# A nanobody against a PadR family regulator from Oceanotoga

The starting design is a nanobody (VHH) modelled mainly against the strands and an adjoining loop of its target, a DNA-binding PadR family transcriptional regulator from Oceanotoga.

Target sequence: MKRCNNVLKGKGWLMSAFLLLIIAEKPIHGYNIGKKLGEFGINLKGVSNKGRIYTFLSSYEEEGYIESNWDTQYSPPRKIYNITQKGLEYLNSIEEEIVIMKDYLDHFSDRLANIKNRQG

Starting nanobody: QVQLVESGGGLVQAGGSLRLSCAASGNIPKDYLIGWYRQTPGSQRELVATIAYKGGRYAGNTNYVDSVKGRFTISGDNAKNTVYLQMSSLKPEDTAVYYCNLVEEPSYDLGEKEYWGQGTQVTVSS

Co-folded model of the target and the binder:
Amino acid sequence: MKRCNNVLKGKGWLMSAFLLLIIAEKPIHGYNIGKKLGEFGINLKGVSNKGRIYTFLSSYEEEGYIESNWDTQYSPPRKIYNITQKGLEYLNSIEEEIVIMKDYLDHFSDRLANIKNRQG
Amino acid sequence: QVQLVESGGGLVQAGGSLRLSCAASGNIPKDYLIGWYRQTPGSQRELVATIAYKGGRYAGNTNYVDSVKGRFTISGDNAKNTVYLQMSSLKPEDTAVYYCNLVEEPSYDLGEKEYWGQGTQVTVSS
């Protein structure tokens, strides 16, 4: 199926990557993930961003990268998410994409520096 | 909307057994938790047992309050969208109105959704 906008997919990819990282650090309830994403500068303003988090959680669980259990210590009960071994392996593959992204950013910075140096 | 209908309550002597049923209907989500709660007059509802529905079936992830462990068993029938609470070795202190509850994960910007049945009376006499 053809995707219409790679820029939106790219932004969503970064959110999904940090979401998986957060779960890998320790088990967490879905409602707390938004707070933890803020630590990486990811702004979760608006109701639709909360929905995107749960869409990623559902997709990751379907793929077997995370699993969930109901935490009945809360009223009402809340889901808690854990990383799987398959999820950890996938997280390692995300590192390759992160390296590529860092290289692109370095290239941008070099070209901007060259522009600034032309004033001399 | 989800509708929950409890049945199977009644009067039973101490040491006896009952099976409660909770039939779910309407727009049933693909991933949810069913809970049985009980309440006596003047008290808050107490969680009794839970079972999760995931991957098209009622699967593991069962929990029980300590006072009913070994005596009550929660199970589900995938084909009927029905959850059962098999109660054995009943005691007078199990007397209560039993409620079925369904909780779904908030997967769309609408917050948590929680549904309750009308309740069924269980009375355990000595």

Residues are numbered sequentially along each chain, not by an antibody scheme. Every structure and binding outcome here is a computer prediction, and none has been measured.

The binder's Leu33, in CDR1, rests against target Trp70 and Pro77. Nearby, binder Asp31 forms a salt bridge with target Lys79, although it lies close to the like charge of target Glu61. From CDR2, Lys54 pairs with that glutamate and hydrogen-bonds to target Ser68. In CDR3, Val103 meets target Trp70 and Pro76, Glu105 lies against target Tyr54 and Lys79, and Glu114 also touches Pro76. The framework contributes Leu47, against target Thr72.

## 1. Lys54 to Asp and Glu104 to Pro

If Lys54 to Asp and Glu104 to Pro are introduced into the binder, binding is predicted to weaken greatly. No reliable pose emerges, so any explanation rests on the old contacts. Aspartate would face target Glu61 with a like charge and could not donate the lysine's hydrogen bonds to target Ser68. Binder Glu104 only grazes target Trp70, but proline might distort CDR3. Either replacement could be responsible, and the starting design remains the running best.

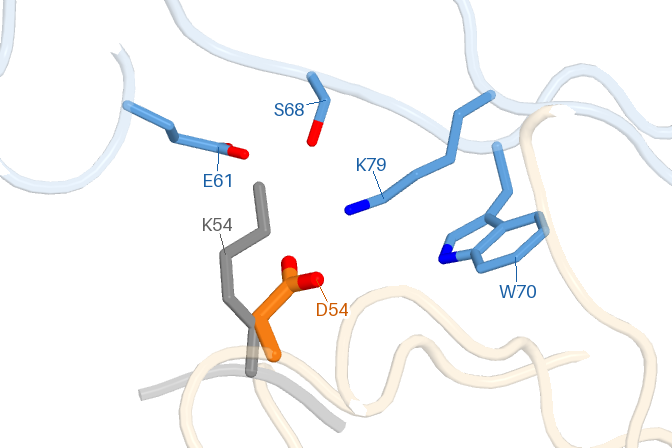
Lys54 to Asp is laid onto the earlier pose near target Glu61, Ser68, Trp70 and Lys79, with the old side chain gray, the new one orange and target residues blue. Only one of the repeated predictions is pictured each time, with dashes for its possible hydrogen bonds; the text follows the consensus of the predictions, so the two can differ.

## 2. Ser107 to Pro and Tyr108 to Asp

Ser107 to Pro with Tyr108 to Asp, both in CDR3, is a predicted improvement. Serine only brushes target Gly51 and Tyr54, whereas proline packs against Tyr54. Position 108 makes no lasting contact in either form, and binder Asn61 gains a hydrogen bond to the backbone of target Trp70. Proline rings sit well against aromatic side chains, which may explain the gain, though neither replacement is tested alone. Both enter the running best.

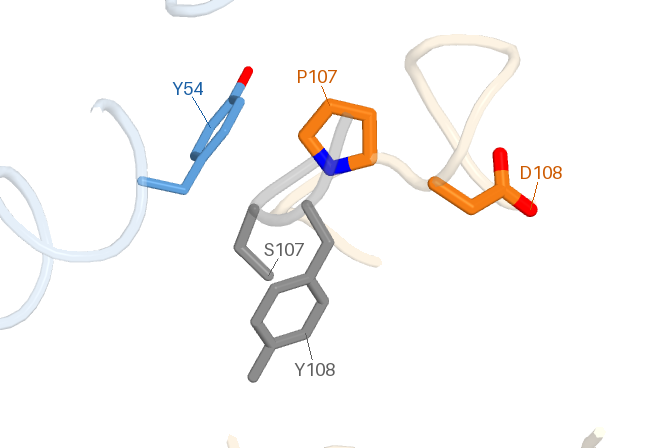
Ser107 to Pro and Tyr108 to Asp appear with target Tyr54, the old binder laid onto the new pose.

## 3. Asp31 to Asn, Leu33 to Ile and Glu112 to Gln

With Asp31 to Asn, Leu33 to Ile and Glu112 to Gln, affinity is expected to decrease. The neutral amides give up the salt bridges from Asp31 to target Lys79 and from CDR3's Glu112 to target Arg78. Gln112 instead hydrogen-bonds to the backbone of target Pro77, while Ile33 retains the packing against target Trp70 and Pro77. Binder Glu105 also loses a hydrogen bond to target Tyr54. Lost charge pairing is a plausible cause, but isoleucine's different shape may contribute. The variant is set aside.

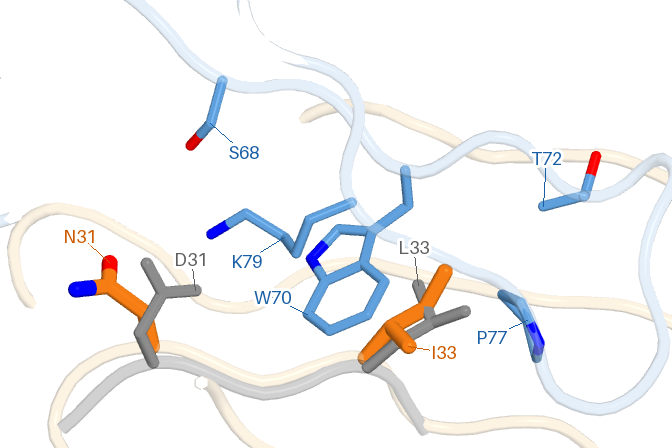
Leu33 to Ile and Asp31 to Asn are shown with target Ser68, Trp70, Thr72, Pro77 and Lys79.

## 4. Leu33 to Thr

The variant Leu33 to Thr gives a large predicted loss of affinity. Leucine covers target Trp70 and Pro77, but with threonine the binder cannot be placed with confidence. A shorter, partly polar side chain presumably covers these rings poorly. Leu33 stays.

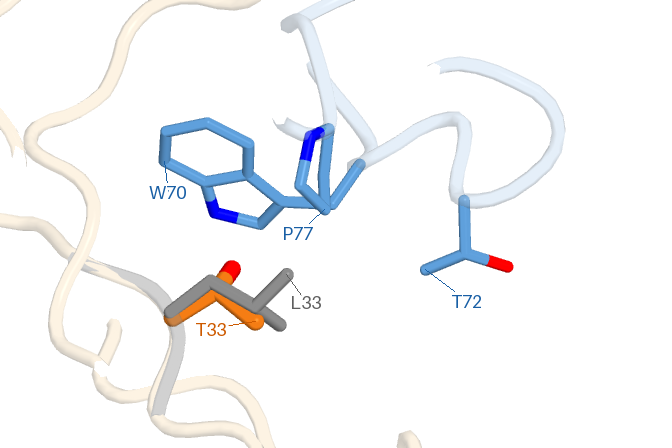
Leu33 to Thr is overlaid on the earlier pose beside target Trp70, Thr72 and Pro77.

## 5. Asp31 to Trp

For Asp31 to Trp, the prediction in short is much worse binding. The replacement would relieve repulsion from target Glu61, but it also removes the charge that pairs with target Lys79, and no dependable pose results. The lost salt bridge, the bulk of the indole, or both probably outweigh any relief. Asp31 is retained.

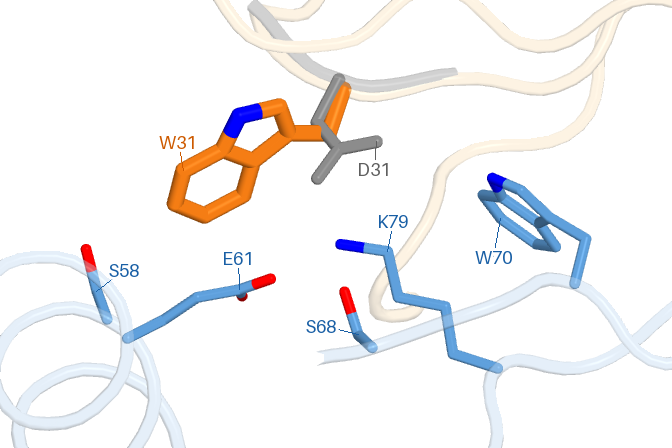
Asp31 to Trp is superimposed on the earlier pose near target Glu61, Ser68, Trp70 and Lys79.

## 6. Tyr32 to Arg, Leu33 to Asp and Glu104 to Gln

If the binder takes on Tyr32 to Arg, Leu33 to Asp and Glu104 to Gln, modelled binding weakens sharply. The variant has no trustworthy pose. In the running best, Tyr32 and Glu104 merely skim target Trp70, while Leu33 packs against it. Burying a carboxylate there should be costly, making Asp33 a likely but unproven cause. None of the three is kept.

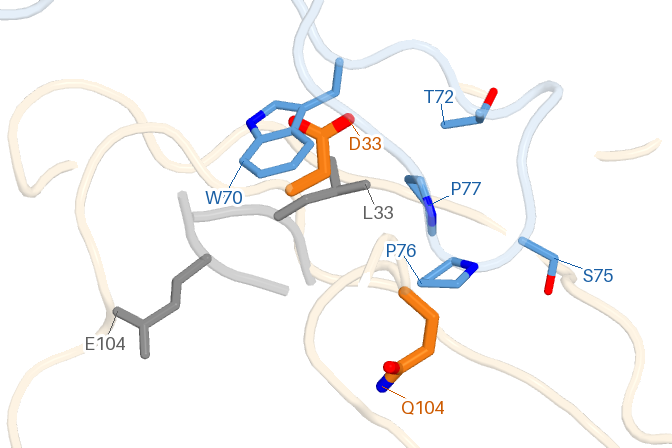
Leu33 to Asp and Glu104 to Gln are laid onto the earlier pose by target Trp70, Thr72, Pro76 and Pro77.

## 7. Tyr32 to Ser and Thr50 to Ala

Tyr32 to Ser with Thr50 to Ala is a predicted impairment. Ser32 still grazes target Trp70, and position 50, in CDR2, loses only a faint contact with target Thr72. Elsewhere, however, binder Lys54 and Asn61 lose their hydrogen bonds to the target backbone at Ser68 and Trp70, respectively. This suggests that one or both original residues help position the side chains that do the binding. The running best is unchanged.

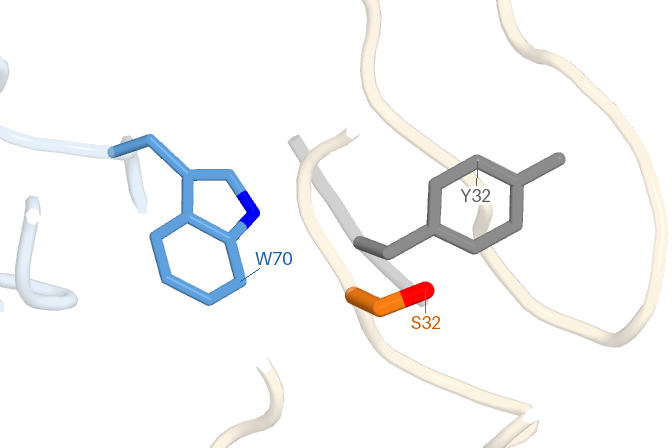
Tyr32 to Ser is shown beside target Trp70.

## 8. Leu33 to Phe, Ala52 to Asp and Pro107 to Asn

With Leu33 to Phe, Ala52 to Asp and Pro107 to Asn, affinity is expected to fall steeply. The pose is too uncertain to yield new contacts. Phenylalanine may crowd target Trp70 and Pro77, Asp52 would bring a CDR2 charge close to the same tryptophan, and Asn107 removes the ring that lies against target Tyr54. These effects cannot be separated, and the variant is dropped.

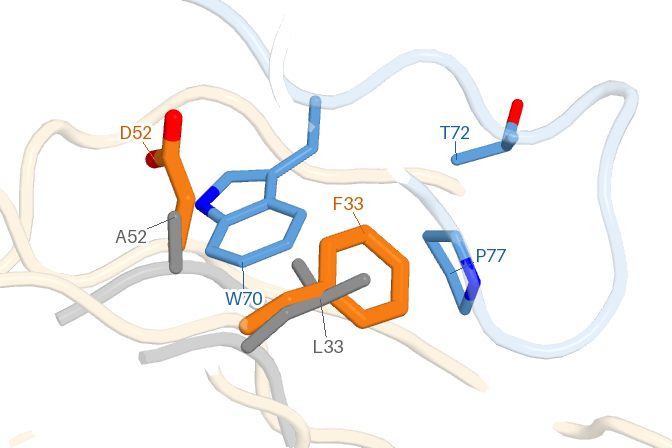
Leu33 to Phe and Ala52 to Asp appear with target Trp70, Thr72 and Pro77.

## 9. Leu33 to Val

The variant Leu33 to Val brings a large loss of predicted affinity. As with threonine, no convincing pose is found. Valine is nonpolar, so threonine's hydroxyl cannot be the whole explanation for variant 4. Both residues are short and branch next to the backbone, and they probably lack leucine's reach toward target Trp70 and Pro77. Leucine is kept.

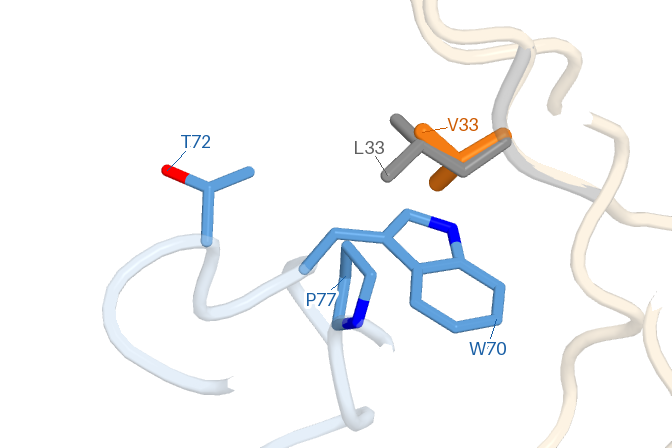
Leu33 to Val is placed on the earlier pose with target Trp70, Thr72 and Pro77.

## 10. Leu33 to Tyr

In brief, Leu33 to Tyr is predicted to bind far worse. Tyrosine has ample reach, yet the binder again finds no reliable placement. Its long, rigid ring probably fits poorly where leucine meets target Trp70 and Pro77, suggesting an upper limit on size as well as a lower one. The running best stands.

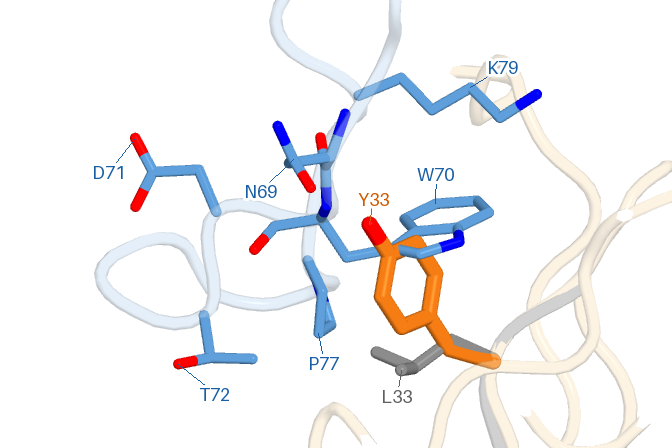
Leu33 to Tyr is overlaid on the earlier pose among target Trp70, Thr72, Pro77 and Lys79.

## 11. Glu112 to Ser

If Glu112 to Ser is introduced, binding is predicted to improve. Glutamate lies against target Arg78 and forms a salt bridge with it. Serine instead packs against target Pro76 and hydrogen-bonds to the backbone of Pro77.

Other CDR3 contacts shift too. Binder Val103 gains target Pro77, binder Glu105 transfers its packing and hydrogen bond from target Tyr54 to Tyr81, and binder Pro106 leaves Tyr54. The smaller residue may let the loop settle more favorably. Gln112 also bonds to the Pro77 backbone in variant 3, so that bond does not guarantee a gain. Ser112 joins the running best.

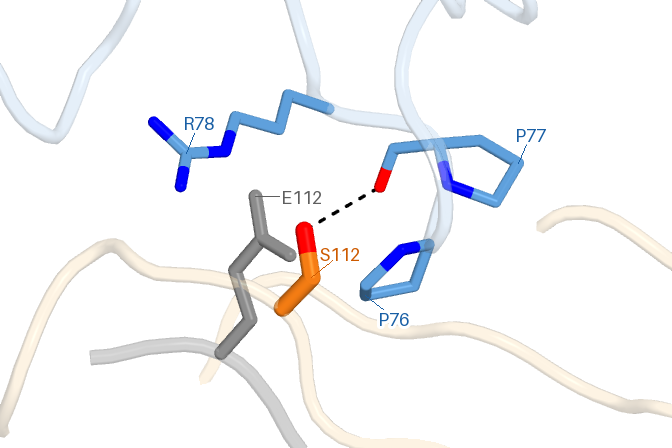
Glu112 to Ser is shown with target Pro76, Pro77 and Arg78.

## 12. Leu33 to Trp, Val103 to Thr and Asp108 to Pro

Leu33 to Trp, Val103 to Thr and Asp108 to Pro together are a severe predicted impairment. No credible pose remains. Leu33 and Val103 both cover target Trp70 and Pro77, so the variant brings bulk and polarity to the same nonpolar patch. Asp108 only brushes target Lys50, though proline could bend CDR3. Crowding at position 33 would agree with the tyrosine result, but is not isolated here. All three are discarded.

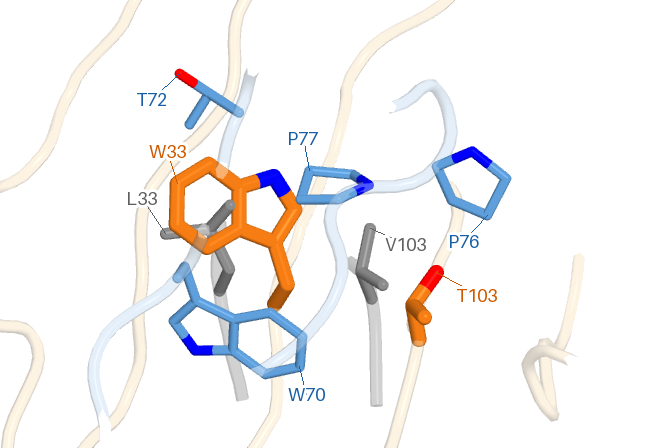
Leu33 to Trp and Val103 to Thr appear beside target Trp70, Thr72, Pro76 and Pro77.

## 13. Ile28 to Leu, Pro106 to Asp and Asp109 to Thr

With Ile28 to Leu, Pro106 to Asp and Asp109 to Thr, affinity is expected to increase. Positions 28, in CDR1, and 106, in CDR3, have no persistent target contact before or after. Thr109 grazes target Lys50, as aspartate does, and also target Tyr31, while binder Val103 loses its packing against target Pro77. These contacts do not explain the gain. All three replacements pass into the running best.

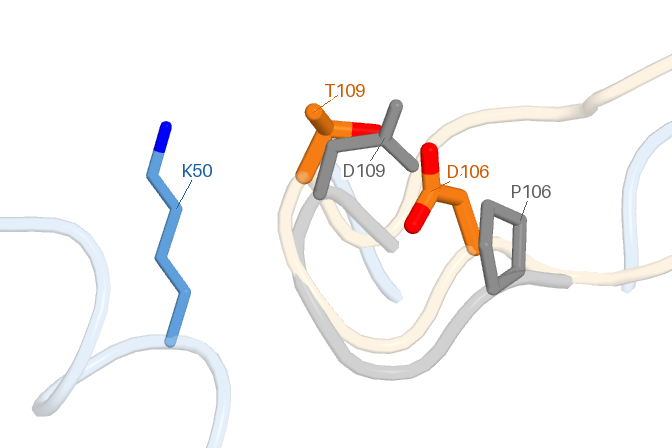
Asp109 to Thr and Pro106 to Asp are shown with target Lys50.

## 14. Pro107 to Phe and Leu110 to Trp

The variant combining Pro107 to Phe and Leu110 to Trp shows a predicted loss of affinity. Phe107 keeps target Tyr54 and adds Leu57. Leu110, also in CDR3, nestles among target Gly30, Lys50, Ile53 and Tyr54, with a backbone-to-backbone hydrogen bond to Tyr31. Tryptophan preserves that bond and most of the packing, exchanging target Tyr54 for Tyr31 and Ile33. Binder Asn61 and Asp108 gain hydrogen bonds to target Asn69 and Lys50, respectively.

The added contacts do not account for the loss. Strain from the larger rings, or the removal of proline's rigidity, may offset them. Neither replacement is kept.

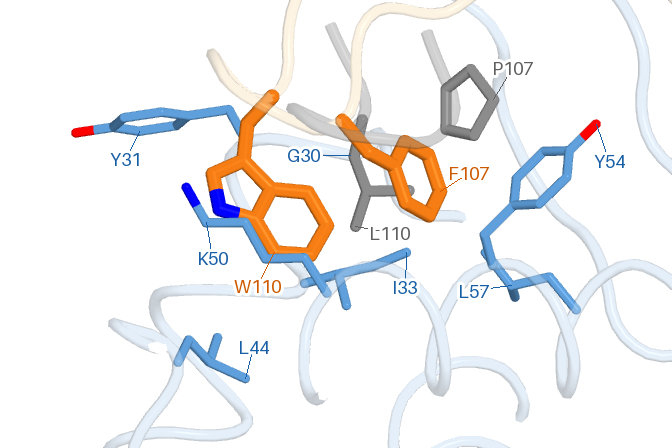
Leu110 to Trp and Pro107 to Phe appear among target Gly30, Tyr31, Ile33, Lys50, Tyr54 and Leu57.

## 15. Leu110 to Gly

For Leu110 to Gly, the short answer is worse predicted binding. Glycine retains the backbone hydrogen bond to target Tyr31 but loses the packing against target Gly30, Lys50, Ile53 and Tyr54. The side chain therefore seems to matter in itself, although glycine's flexibility may add to the cost. Leu110 remains.

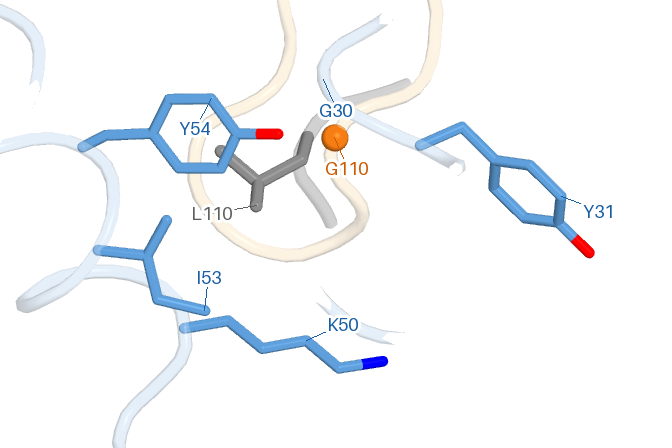
Leu110 to Gly is shown with target Gly30, Tyr31, Lys50, Ile53 and Tyr54.

## The final design

The best design overall is variant 13: QVQLVESGGGLVQAGGSLRLSCAASGNLPKDYLIGWYRQTPGSQRELVATIAYKGGRYAGNTNYVDSVKGRFTISGDNAKNTVYLQMSSLKPEDTAVYYCNLVEEDPDTLGSKEYWGQGTQVTVSS

It carries Ile28 to Leu, Pro106 to Asp, Ser107 to Pro, Tyr108 to Asp, Asp109 to Thr and Glu112 to Ser. Its predicted binding is far better than that of the starting design, with moderate confidence in the modelled interface.

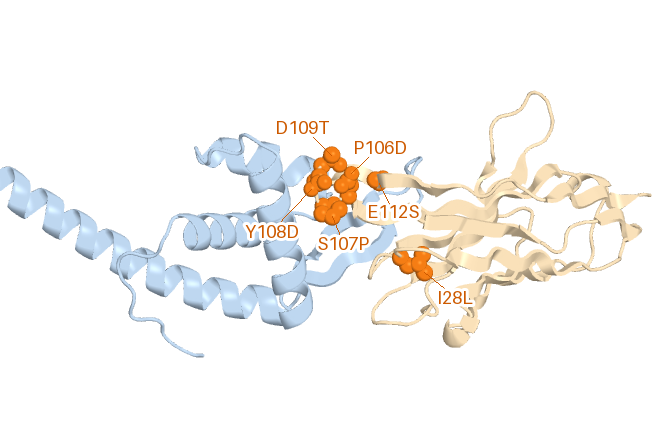
The final complex shows the target in pale blue, the binder in pale orange, and side chains that differ from the start as orange spheres.

## What this target wants from a binder

The predictions favor moderately sized nonpolar side chains at two sites. At target Trp70 and Pro77 they favor binder Leu33, with Val103 also against the tryptophan. Valine, threonine and tyrosine at position 33 each cause a large predicted loss alone, and no combination that replaces Leu33 improves the design. At the helical surface around target Tyr54, they favor binder Pro107 and Leu110, the latter also bonding through its backbone to target Tyr31.

Around these sites, the favored design matches polar partners: binder Asp31 with target Lys79, binder Lys54 with target Glu61 and Ser68, and binder Glu105 with target Tyr81. At binder position 112, a small polar serine against target Pro76 and Pro77 is preferred to a salt-bridging glutamate, while binder Glu114 keeps its place against Pro76.

The predictions argue against resizing Leu33, replacing Asp31 with a bulky neutral residue, or removing the Leu110 side chain. Less directly, combined replacements caution against reversing the charge of Lys54, trimming Tyr32 and Thr50, or placing large aromatic rings at binder positions 107 and 110, even when they add contacts.